The binder covers a mostly helical surface of the target, an RNA polymerase sigma-70 region 2 domain-containing protein from Eubacteriales. Exposed aromatic and aliphatic side chains lie there among acidic residues, amides and an arginine. The binder is an antibody Fv, and its heavy and light chains are each numbered sequentially, without an antibody numbering scheme.

Target sequence: MLKEKVARAIRQLKKGKTEYFDEIYDLTRASVYYVIHGVLKDNYLVEDAMQETYVAFLNSIAKIDDEQNPLSYLLQIAKNKALDEARRMTRAAGANIDDVEIATSDVTVSDLPLLEHARQNLSDDEFRILELTTIYGYRRVEVAKMLGEPISTINWKYNKIIKKVKTFYGEVYNEK

Starting design: VH: QVQLQQSGAELVKPGASVKLSCKASGYTFTSYIMNWVRQRPEQGLEWIGWINPFYGNTQYNEKFKGKATLTTDTSSSTAYMQLSRLTSEDSAVYFCARDRFLFSMAYWGQGTLVTVSA VL: DIVMTQSPATLSVTPGDRVSLSCRASQSVDLLVHWYQQKSHESPRLLIKYAKLLQSGIPSRFSGSGSGSDFTLSINSVEPEDVGVYYCQNSKGQRFTFGAGTKLELK

In silico complex, binder last:
């Protein structure tokens, strides 16, 4: 699973095997980008916030608990960096900023149109299950606990969601 | 494996324009920023700019604004750089380089020699 | 723009020497410095990213250190194939600048 792959790579990075940072980046960059883009719409600011996110992650690597969900930790850094930038822009412009429900994923940058399509075409309930399983990397049993629903219900919903997402893939990338 | 294949050498006259290409393979083209770097004879490296193939947004070194124009064709996984109003100062090797990790350039094309001569 | 100052301009070495190449940024760039090696008639090769992280496939005799504005590339025991020019590059603010390079040559 994504969170397990990230945790393993972080353990190796803590041991000084610096090539595992590349693996962490490859596994997480789409999710980090998605979280930041959900807050900052200016692509130049998104790229800056991504850079700051991974720098902050590297500066804190020794403190990261690789036995907890370290992907969630990285995504929290990303959200905080994006919100900090949005607040600076709001003060300068005098505008209000809506709270943005974050959505992160193990997808590449090229999968962002698919994720946005899913957000618009799934119910809030369905999208939250997709987000928790596919983006945040939780197991379905963990999602059942988090949402207070039976595991059988989550399994049924998950299977239905995945079928819908396969349809979205054709609509976003191939019309025919 | 990641490969960046650049177009062949160009010999051009002052005042002309040239369009250089960088064909990418072995990865999802739209997932990575493409950089362009100049190296004049016996000189160091100069960053020209980058383009994000997914969004089409760009960033340029101020020195190259108005000189270089970056574009991509996602259907052919090819990045382009047009250099305009060429002078002898533009004679150089031009590299494309793929961003590996937030603007660290892990993969480089072989370079394209541009010679501007009267 | 951020100016990257490399020193020395040229370093003459004997195989087996331990060497250090300096790169100074005109303002703080945190860890946003990357190191490249360019051999004669070749494309540059990424050695170190984010000041300290060794690129995959690069020999372990190469290492990087520093943060903020003062950075060092170290070669623990120079080998003849290490001859070339070494560049540092800052990436802060999505605007890049390269240092002028340090030429490493054999005595």
């Amino acid at each position: 699973m994504l969170k397990e792959k990230v945790a393993r790579a972080i353990r190796q990075l803590k041991k000084g095997k610096t090539e595992y940072f590349d693996e962490i980046y490859d596994l997480t960059r789409a999710s980090v980008y998605y979280v930041i883009h959900g807050v900052l719409k200016d692509n130049y600011l998104v790229e800056d916030a991504m850079q700051e996110t991974y720098v902050a992650f590297l500066n804190s690597i020794a403190k990261i608990d690789d036995e907890q969900n370290p992907l969630s930790y990285l995504l929290q850094i990303a959200k905080n960096k994006a919100l900090d930038e949005a607040r600076r822009m709001t003060r300068a412009a005098g505008a209000n900023i809506d709270d943005v429900e974050i959505a992160t994923s193990d997808v590449t940058v090229s999968d962002l149109p698919l994720l946005e399509h899913a957000r618009q075409n799934l119910s809030d309930d369905e999208f939250r299950i997709l987000e928790l399983t596919t983006i945040y990397g939780y197991r379905r049993v963990e999602v059942a606990k988090m949402l207070g629903e039976p595991i059988s219900t989550i399994n049924w919903k998950y299977n239905k969601i995945i079928k819908k997402v396969k349809t979205f893939y054709g609509e976003v990338y191939n019309e025919k | 494996q990641v490969q960046l294949q650049q177009s062949g050498a160009e010999l051009v006259k002052p005042g002309a324009s040239v369009k250089l290409s960088c064909k990418a393979s072995g990865y999802t083209f739209t997932s990575y920023i493409m950089n362009w770097v100049r190296q004049r004879p016996e000189q160091g490296l100069e960053w020209i700019g980058w383009i994000n193939p997914f969004y089409g947004n760009t960033q340029y070194n101020e020195k190259f604004k108005g000189k270089a124009t970056l574009t991509t064709d996602t259907s052919s996984s090819t990045a382009y750089m047009q250099l305009s109003r060429l002078t002898s100062e533009d004679s150089a090797v031009y590299f494309c380089a793929r961003d590996r990790f937030l603007f660290s350039m892990a993969y480089w094309g072989q370079g394209t020699l541009v010679t501007v001569s009267a | 723009d951020i100016v990257m100052t490399q020193s020395p301009a040229t370093l003459s070495v004997t195989p087996g020497d331990r060497v250090s190449l300096s790169c100074r940024a005109s303002q703080s760039v945190d860890l946003l410095v990357h190191w490249y090696q360019q051999k004669s008639h070749e494309s540059p090769r990424l050695l170190i990213k984010y000041a300290k992280l060794l690129q995959s496939g690069i020999p372990s005799r190469f290492s990087g250190s520093g943060s903020g504005s003062d950075f060092t590339l170290s070669i623990n025991s120079v080998e003849p194939e290490d001859v070339g020019v070494y560049y540092c590059q800052n990436s802060k603010g999505q605007r890049f600048t390269f240092g002028a390079g340090t030429k490493l040559e054999l005595k």

All structures and effects on binding described here come from computational prediction, with nothing measured in a laboratory. Each step makes one substitution in the working design, the best so far, and is compared with it.

## Step 1: heavy F101P

Judged against the starting design, the heavy F101P variant has a firmer predicted hold on the target. In CDR-H3, proline rests against target Phe21 and Tyr25, as phenylalanine does. Heavy Tyr32 gains a hydrogen bond to target Asp26, while contacts to target Tyr44, Asp48 and Leu58 are lost elsewhere. A smaller side chain may let the loop settle more comfortably on these rings. The substitution is carried forward.

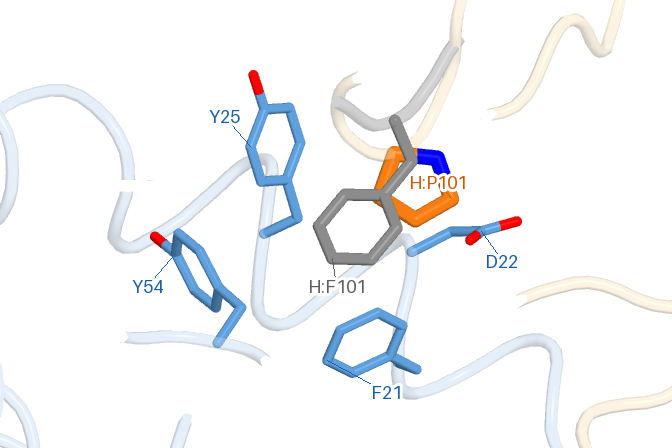
Heavy F101P, with the old side chain in gray, the new one in orange, and target Phe21, Asp22, Tyr25 and Tyr54 in blue. In every panel, a dashed line is a polar contact in that particular model; the text counts only contacts that most of the models share.

## Step 2: heavy P101T

In the prediction, heavy P101T appears to be neutral. Threonine takes over proline's contacts with target Phe21 and Tyr25, although the hydrogen bond from heavy Tyr32 disappears. This suggests that compactness matters more here than proline's rigid backbone. Proline stays.

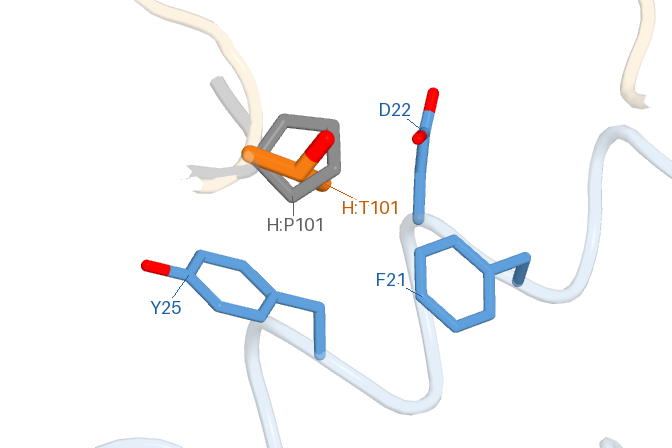
Heavy P101T beside target Phe21, Asp22 and Tyr25, with the old binder laid onto the new pose.

## Step 3: heavy R100Q

In the heavy R100Q variant, modelled recognition of the target roughly equals that of the working design. This CDR-H3 arginine lies against target Asp22 and forms a salt bridge with Asp26. Glutamine still touches the first and hydrogen bonds to the second, so a neutral donor seems able to stand in for the charge. Arginine is retained.

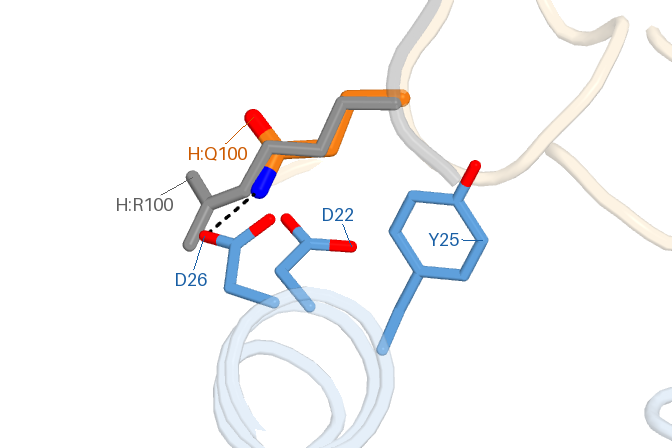
Heavy R100Q near target Asp22, Tyr25 and Asp26, with the old binder superposed on the new pose.

## Step 4: light L32D

The binder bearing light L32D is predicted to stick to the target far worse than the working design. Leucine in CDR-L1 touches target Gln51 and Val55, whereas aspartate reaches only Gln51. A carboxylate is costly to strip of water, and placing one beside a valine is a likely source of the penalty. The substitution is dropped.

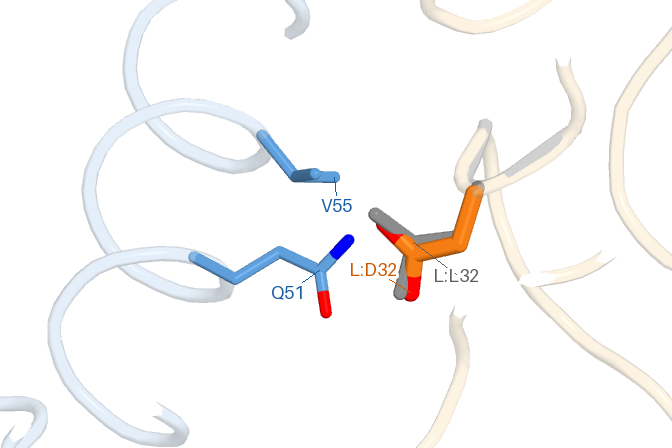
Light L32D with target Gln51 and Val55, the old binder overlaid on the new pose.

## Step 5: light L53Q

With light L53Q, the computed hold on the target is looser than that of the working design. This CDR-L2 leucine covers target Thr18, Phe21 and Leu58, but glutamine keeps only Thr18. An amide is probably a poor partner for that greasy patch, and new hydrogen bonds from CDR-L3 do not appear to compensate. Leucine stays.

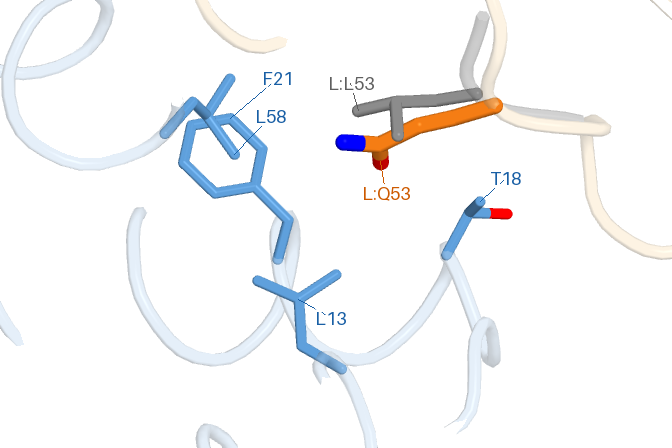
Light L53Q among target Leu13, Thr18, Phe21 and Leu58, with the old binder laid onto the new pose.

## Step 6: light L31Y

By the model, light L31Y appears to compromise binding severely. The CDR-L1 leucine only grazes target Val55, Leu58 and Asn59. The tyrosine variant cannot be placed reliably on the target, so there are no new contacts to explain the loss. Crowding by the larger ring is one possibility. The working design is unchanged.

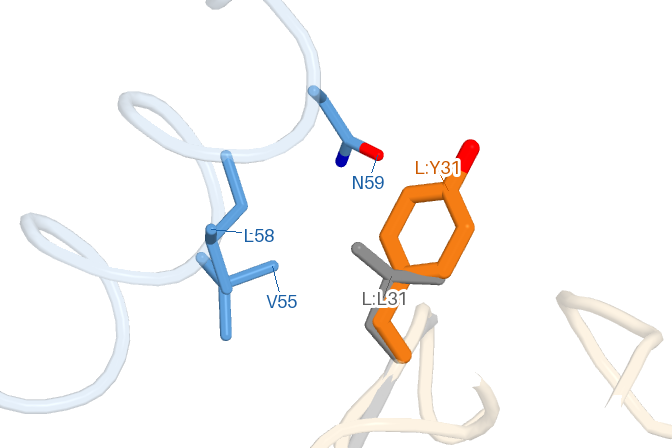
Light L31Y near target Val55, Leu58 and Asn59, with the variant laid onto the earlier design's pose.

## Step 7: heavy L102P

In the heavy L102P variant, predicted recognition is poorer than in the working design. Leucine extends from CDR-H3 to target Tyr25, Met50 and Gln51, while proline reaches only Tyr25. Unlike its neighbour at heavy 101, this position seems to need a longer side chain, and a second consecutive proline may also constrain the loop. Leucine is kept.

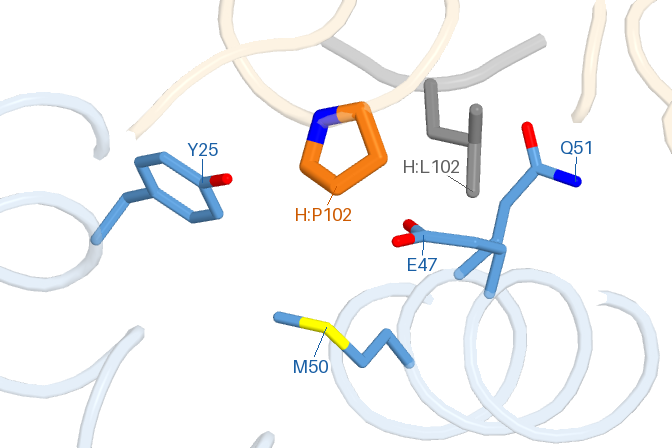
Heavy L102P with target Tyr25, Glu47, Met50 and Gln51.

## Step 8: heavy S31Y

The binder bearing heavy S31Y is expected to stick about as well as the working design. This CDR-H1 residue hydrogen bonds to target Arg29 through its backbone, so the bond survives the change of side chain. Tyrosine also leans on that arginine, without evident benefit. Serine remains.

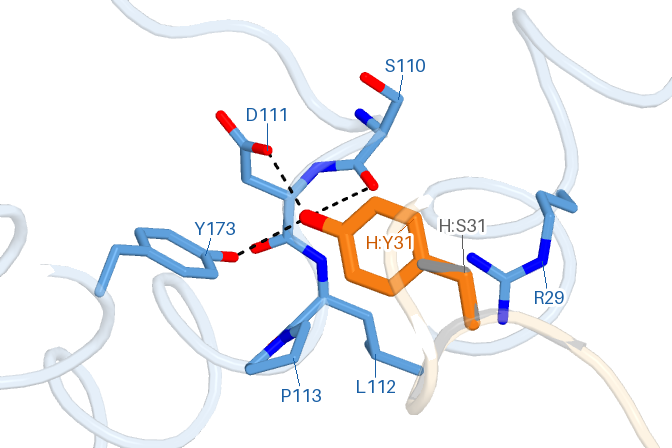
Heavy S31Y near target Arg29, Leu112 and Pro113, with the old binder superposed on the new pose.

## Step 9: heavy F54Y

Against the working design, the heavy F54Y variant's modelled hold is neither firmer nor looser. The CDR-H2 phenylalanine has no consistent partner at this stage, and tyrosine merely brushes target Leu112 and Pro113. An added hydroxyl probably has little to act on at this edge. Phenylalanine stays.

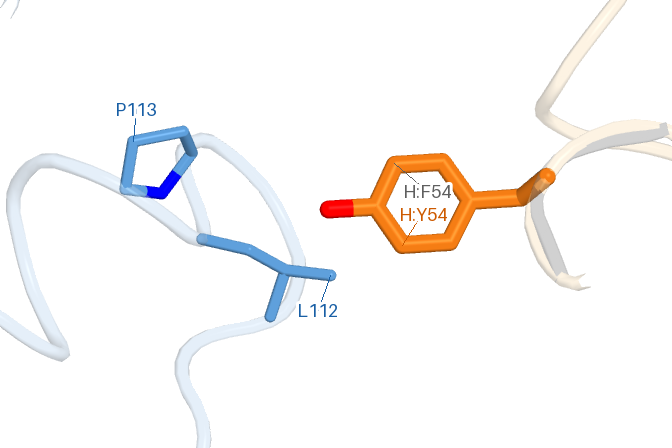
Heavy F54Y beside target Leu112 and Pro113, the old binder overlaid on the new pose.

## Step 10: heavy N57L

Heavy N57L appears neutral for predicted binding. Asparagine in CDR-H2 touches target Tyr44 and hydrogen bonds to Glu47. Leucine gives up that bond and lies against target Asn43 and Tyr44, so the added packing may offset the polar loss. Asparagine is retained.

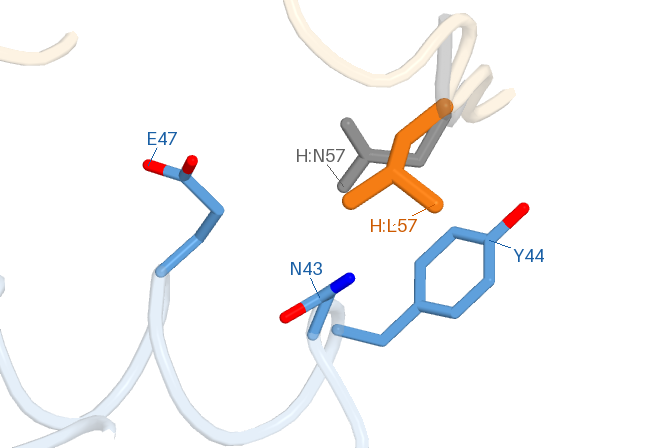
Heavy N57L with target Asn43, Tyr44 and Glu47.

## Step 11: light Y50H

In the light Y50H variant, computed recognition is poorer than in the working design. The CDR-L2 tyrosine spans target Phe21, Val55 and Leu58, and histidine misses Val55. Changes spread across the interface, with heavy Leu102 trading target Tyr25 and Met50 for target Tyr54, and heavy Asn52 losing its hydrogen bond to target Glu47. The smaller, more polar ring seems to cover the hydrophobic patch less well. Tyrosine stays.

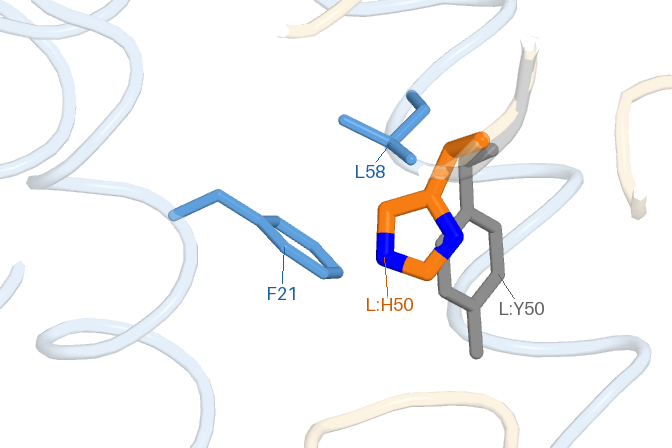
Light Y50H beside target Phe21 and Leu58, with the old binder laid onto the new pose.

## Step 12: light L32G

The binder bearing light L32G is predicted to stick better than the working design. Glycine gives up leucine's packing against target Gln51 and Val55, and only skims Gln51. Light Tyr50 now touches and hydrogen bonds to that glutamine, while light Ser91 loses its backbone bond to it.

Removing the side chain may give neighbouring residues room to fit. Since aspartate and glycine both lose target Val55, the penalty in step 4 more plausibly comes from the charge than from the missing contact. Glycine enters the working design.

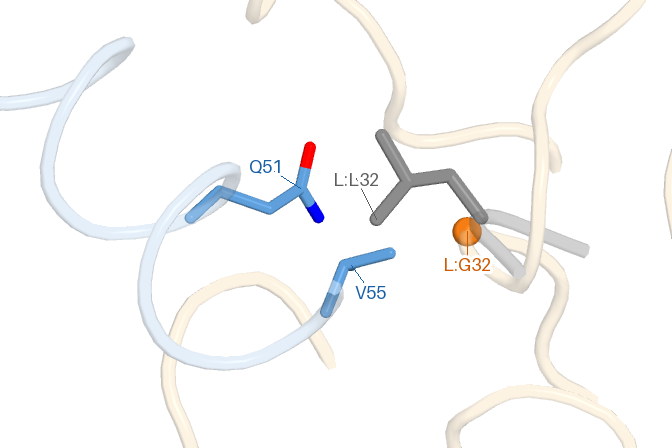
Light L32G with target Gln51 and Val55.

## Step 13: light Y50Q

Judged against the working design, the light Y50Q variant's predicted hold is far looser. Tyrosine here contacts target Phe21, Val55 and Leu58 and hydrogen bonds to Gln51. The glutamine variant yields no trustworthy arrangement of the complex, so its contacts are unknown. Taken with histidine, the result suggests a need for a large aromatic surface. Tyrosine is kept.

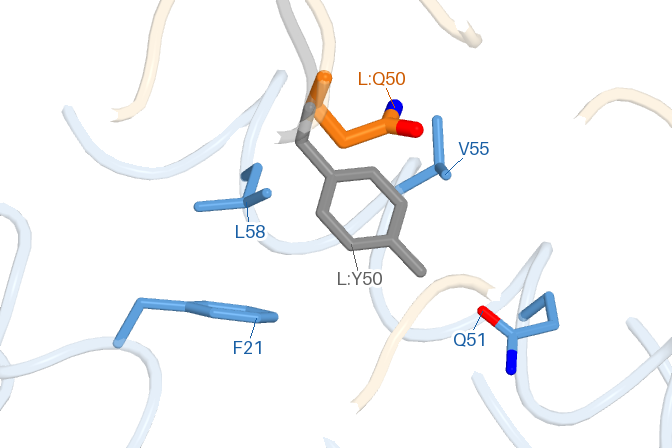
Light Y50Q with target Phe21, Gln51, Val55 and Leu58.

## Step 14: light Q94A

In the model, light Q94A appears to boost binding. The CDR-L3 glutamine hydrogen bonds to the backbone of target Tyr44 and touches Asp48, and alanine keeps only the latter contact. Elsewhere, heavy Phe54 meets target Pro113, heavy Asn57 hydrogen bonds to target Glu47, and light Ser91 regains its backbone bond to target Gln51 as light Tyr50 lets go of that residue. The shorter side chain may allow both chains to seat better. Alanine is carried forward.

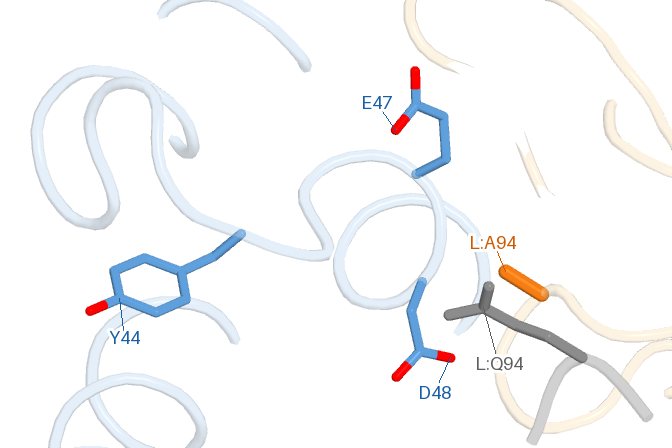
Light Q94A with target Tyr44, Glu47 and Asp48.

## Step 15: heavy Y55N

In the heavy Y55N variant, predicted recognition about matches that of the working design. The CDR-H2 tyrosine rests on target Tyr33 and Leu112, whereas asparagine hydrogen bonds to target Tyr33 and Glu47. Polar bonds seem to be a fair exchange for ring packing on this mixed surface. Tyrosine remains.

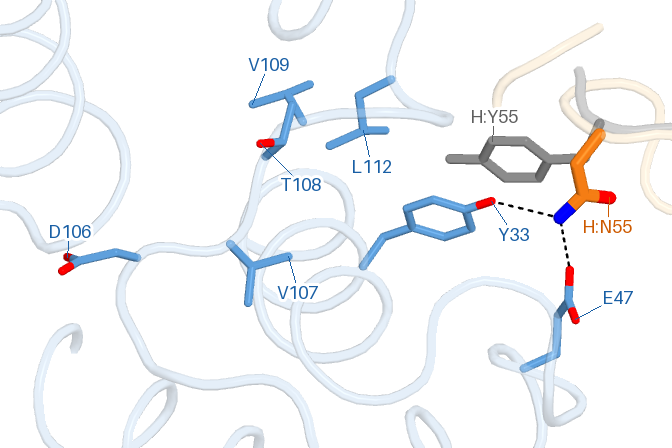
Heavy Y55N near target Tyr33, Glu47, Val109 and Leu112.

## The resulting design

The best design overall combines heavy F101P, light L32G and light Q94A, and is predicted to bind far better than the start.

Final design: VH: QVQLQQSGAELVKPGASVKLSCKASGYTFTSYIMNWVRQRPEQGLEWIGWINPFYGNTQYNEKFKGKATLTTDTSSSTAYMQLSRLTSEDSAVYFCARDRPLFSMAYWGQGTLVTVSA VL: DIVMTQSPATLSVTPGDRVSLSCRASQSVDLGVHWYQQKSHESPRLLIKYAKLLQSGIPSRFSGSGSGSDFTLSINSVEPEDVGVYYCQNSKGARFTFGAGTKLELK

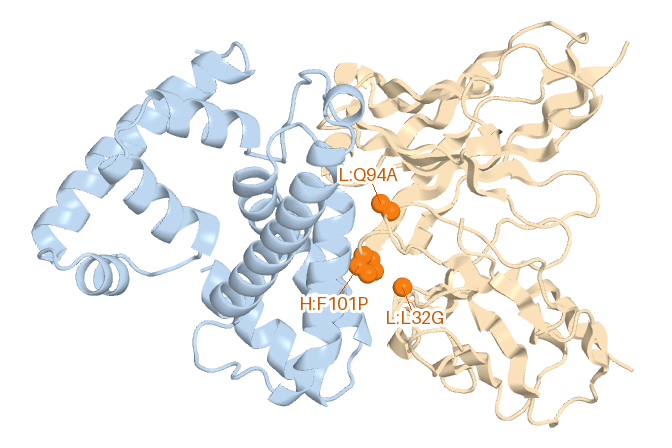
The whole final complex, with the target in pale blue, the binder in pale orange, and the side chains that differ from the start as orange spheres.

## What the target wants

The predictions favor hydrophobic cover over target Phe21, Val55 and Leu58, supplied by a large aromatic ring at light 50 and a leucine at light 53. They also favor a nonpolar side chain at heavy 102 long enough to span target Tyr25, Met50 and Gln51. Beside these anchors, small residues fare best: proline or threonine at heavy 101, glycine at light 32 and alanine at light 94.

Polar contacts complete the modelled interface. Heavy Arg100 pairs with target Asp22 and Asp26, though glutamine serves about as well. Light Lys49 meets target Asp22, heavy Asn52 meets target Glu47, and light Ser91 meets target Gln51, but no substitution tests their importance. Heavy 31, 54, 55 and 57 each tolerate the one alternative tried.

The predictions argue against smaller or more polar replacements at light 50 and 53, an acid at light 32, a bulky ring at light 31 and proline at heavy 102. Overall, they favor a binder that keeps its hydrophobic anchors and leaves room around them.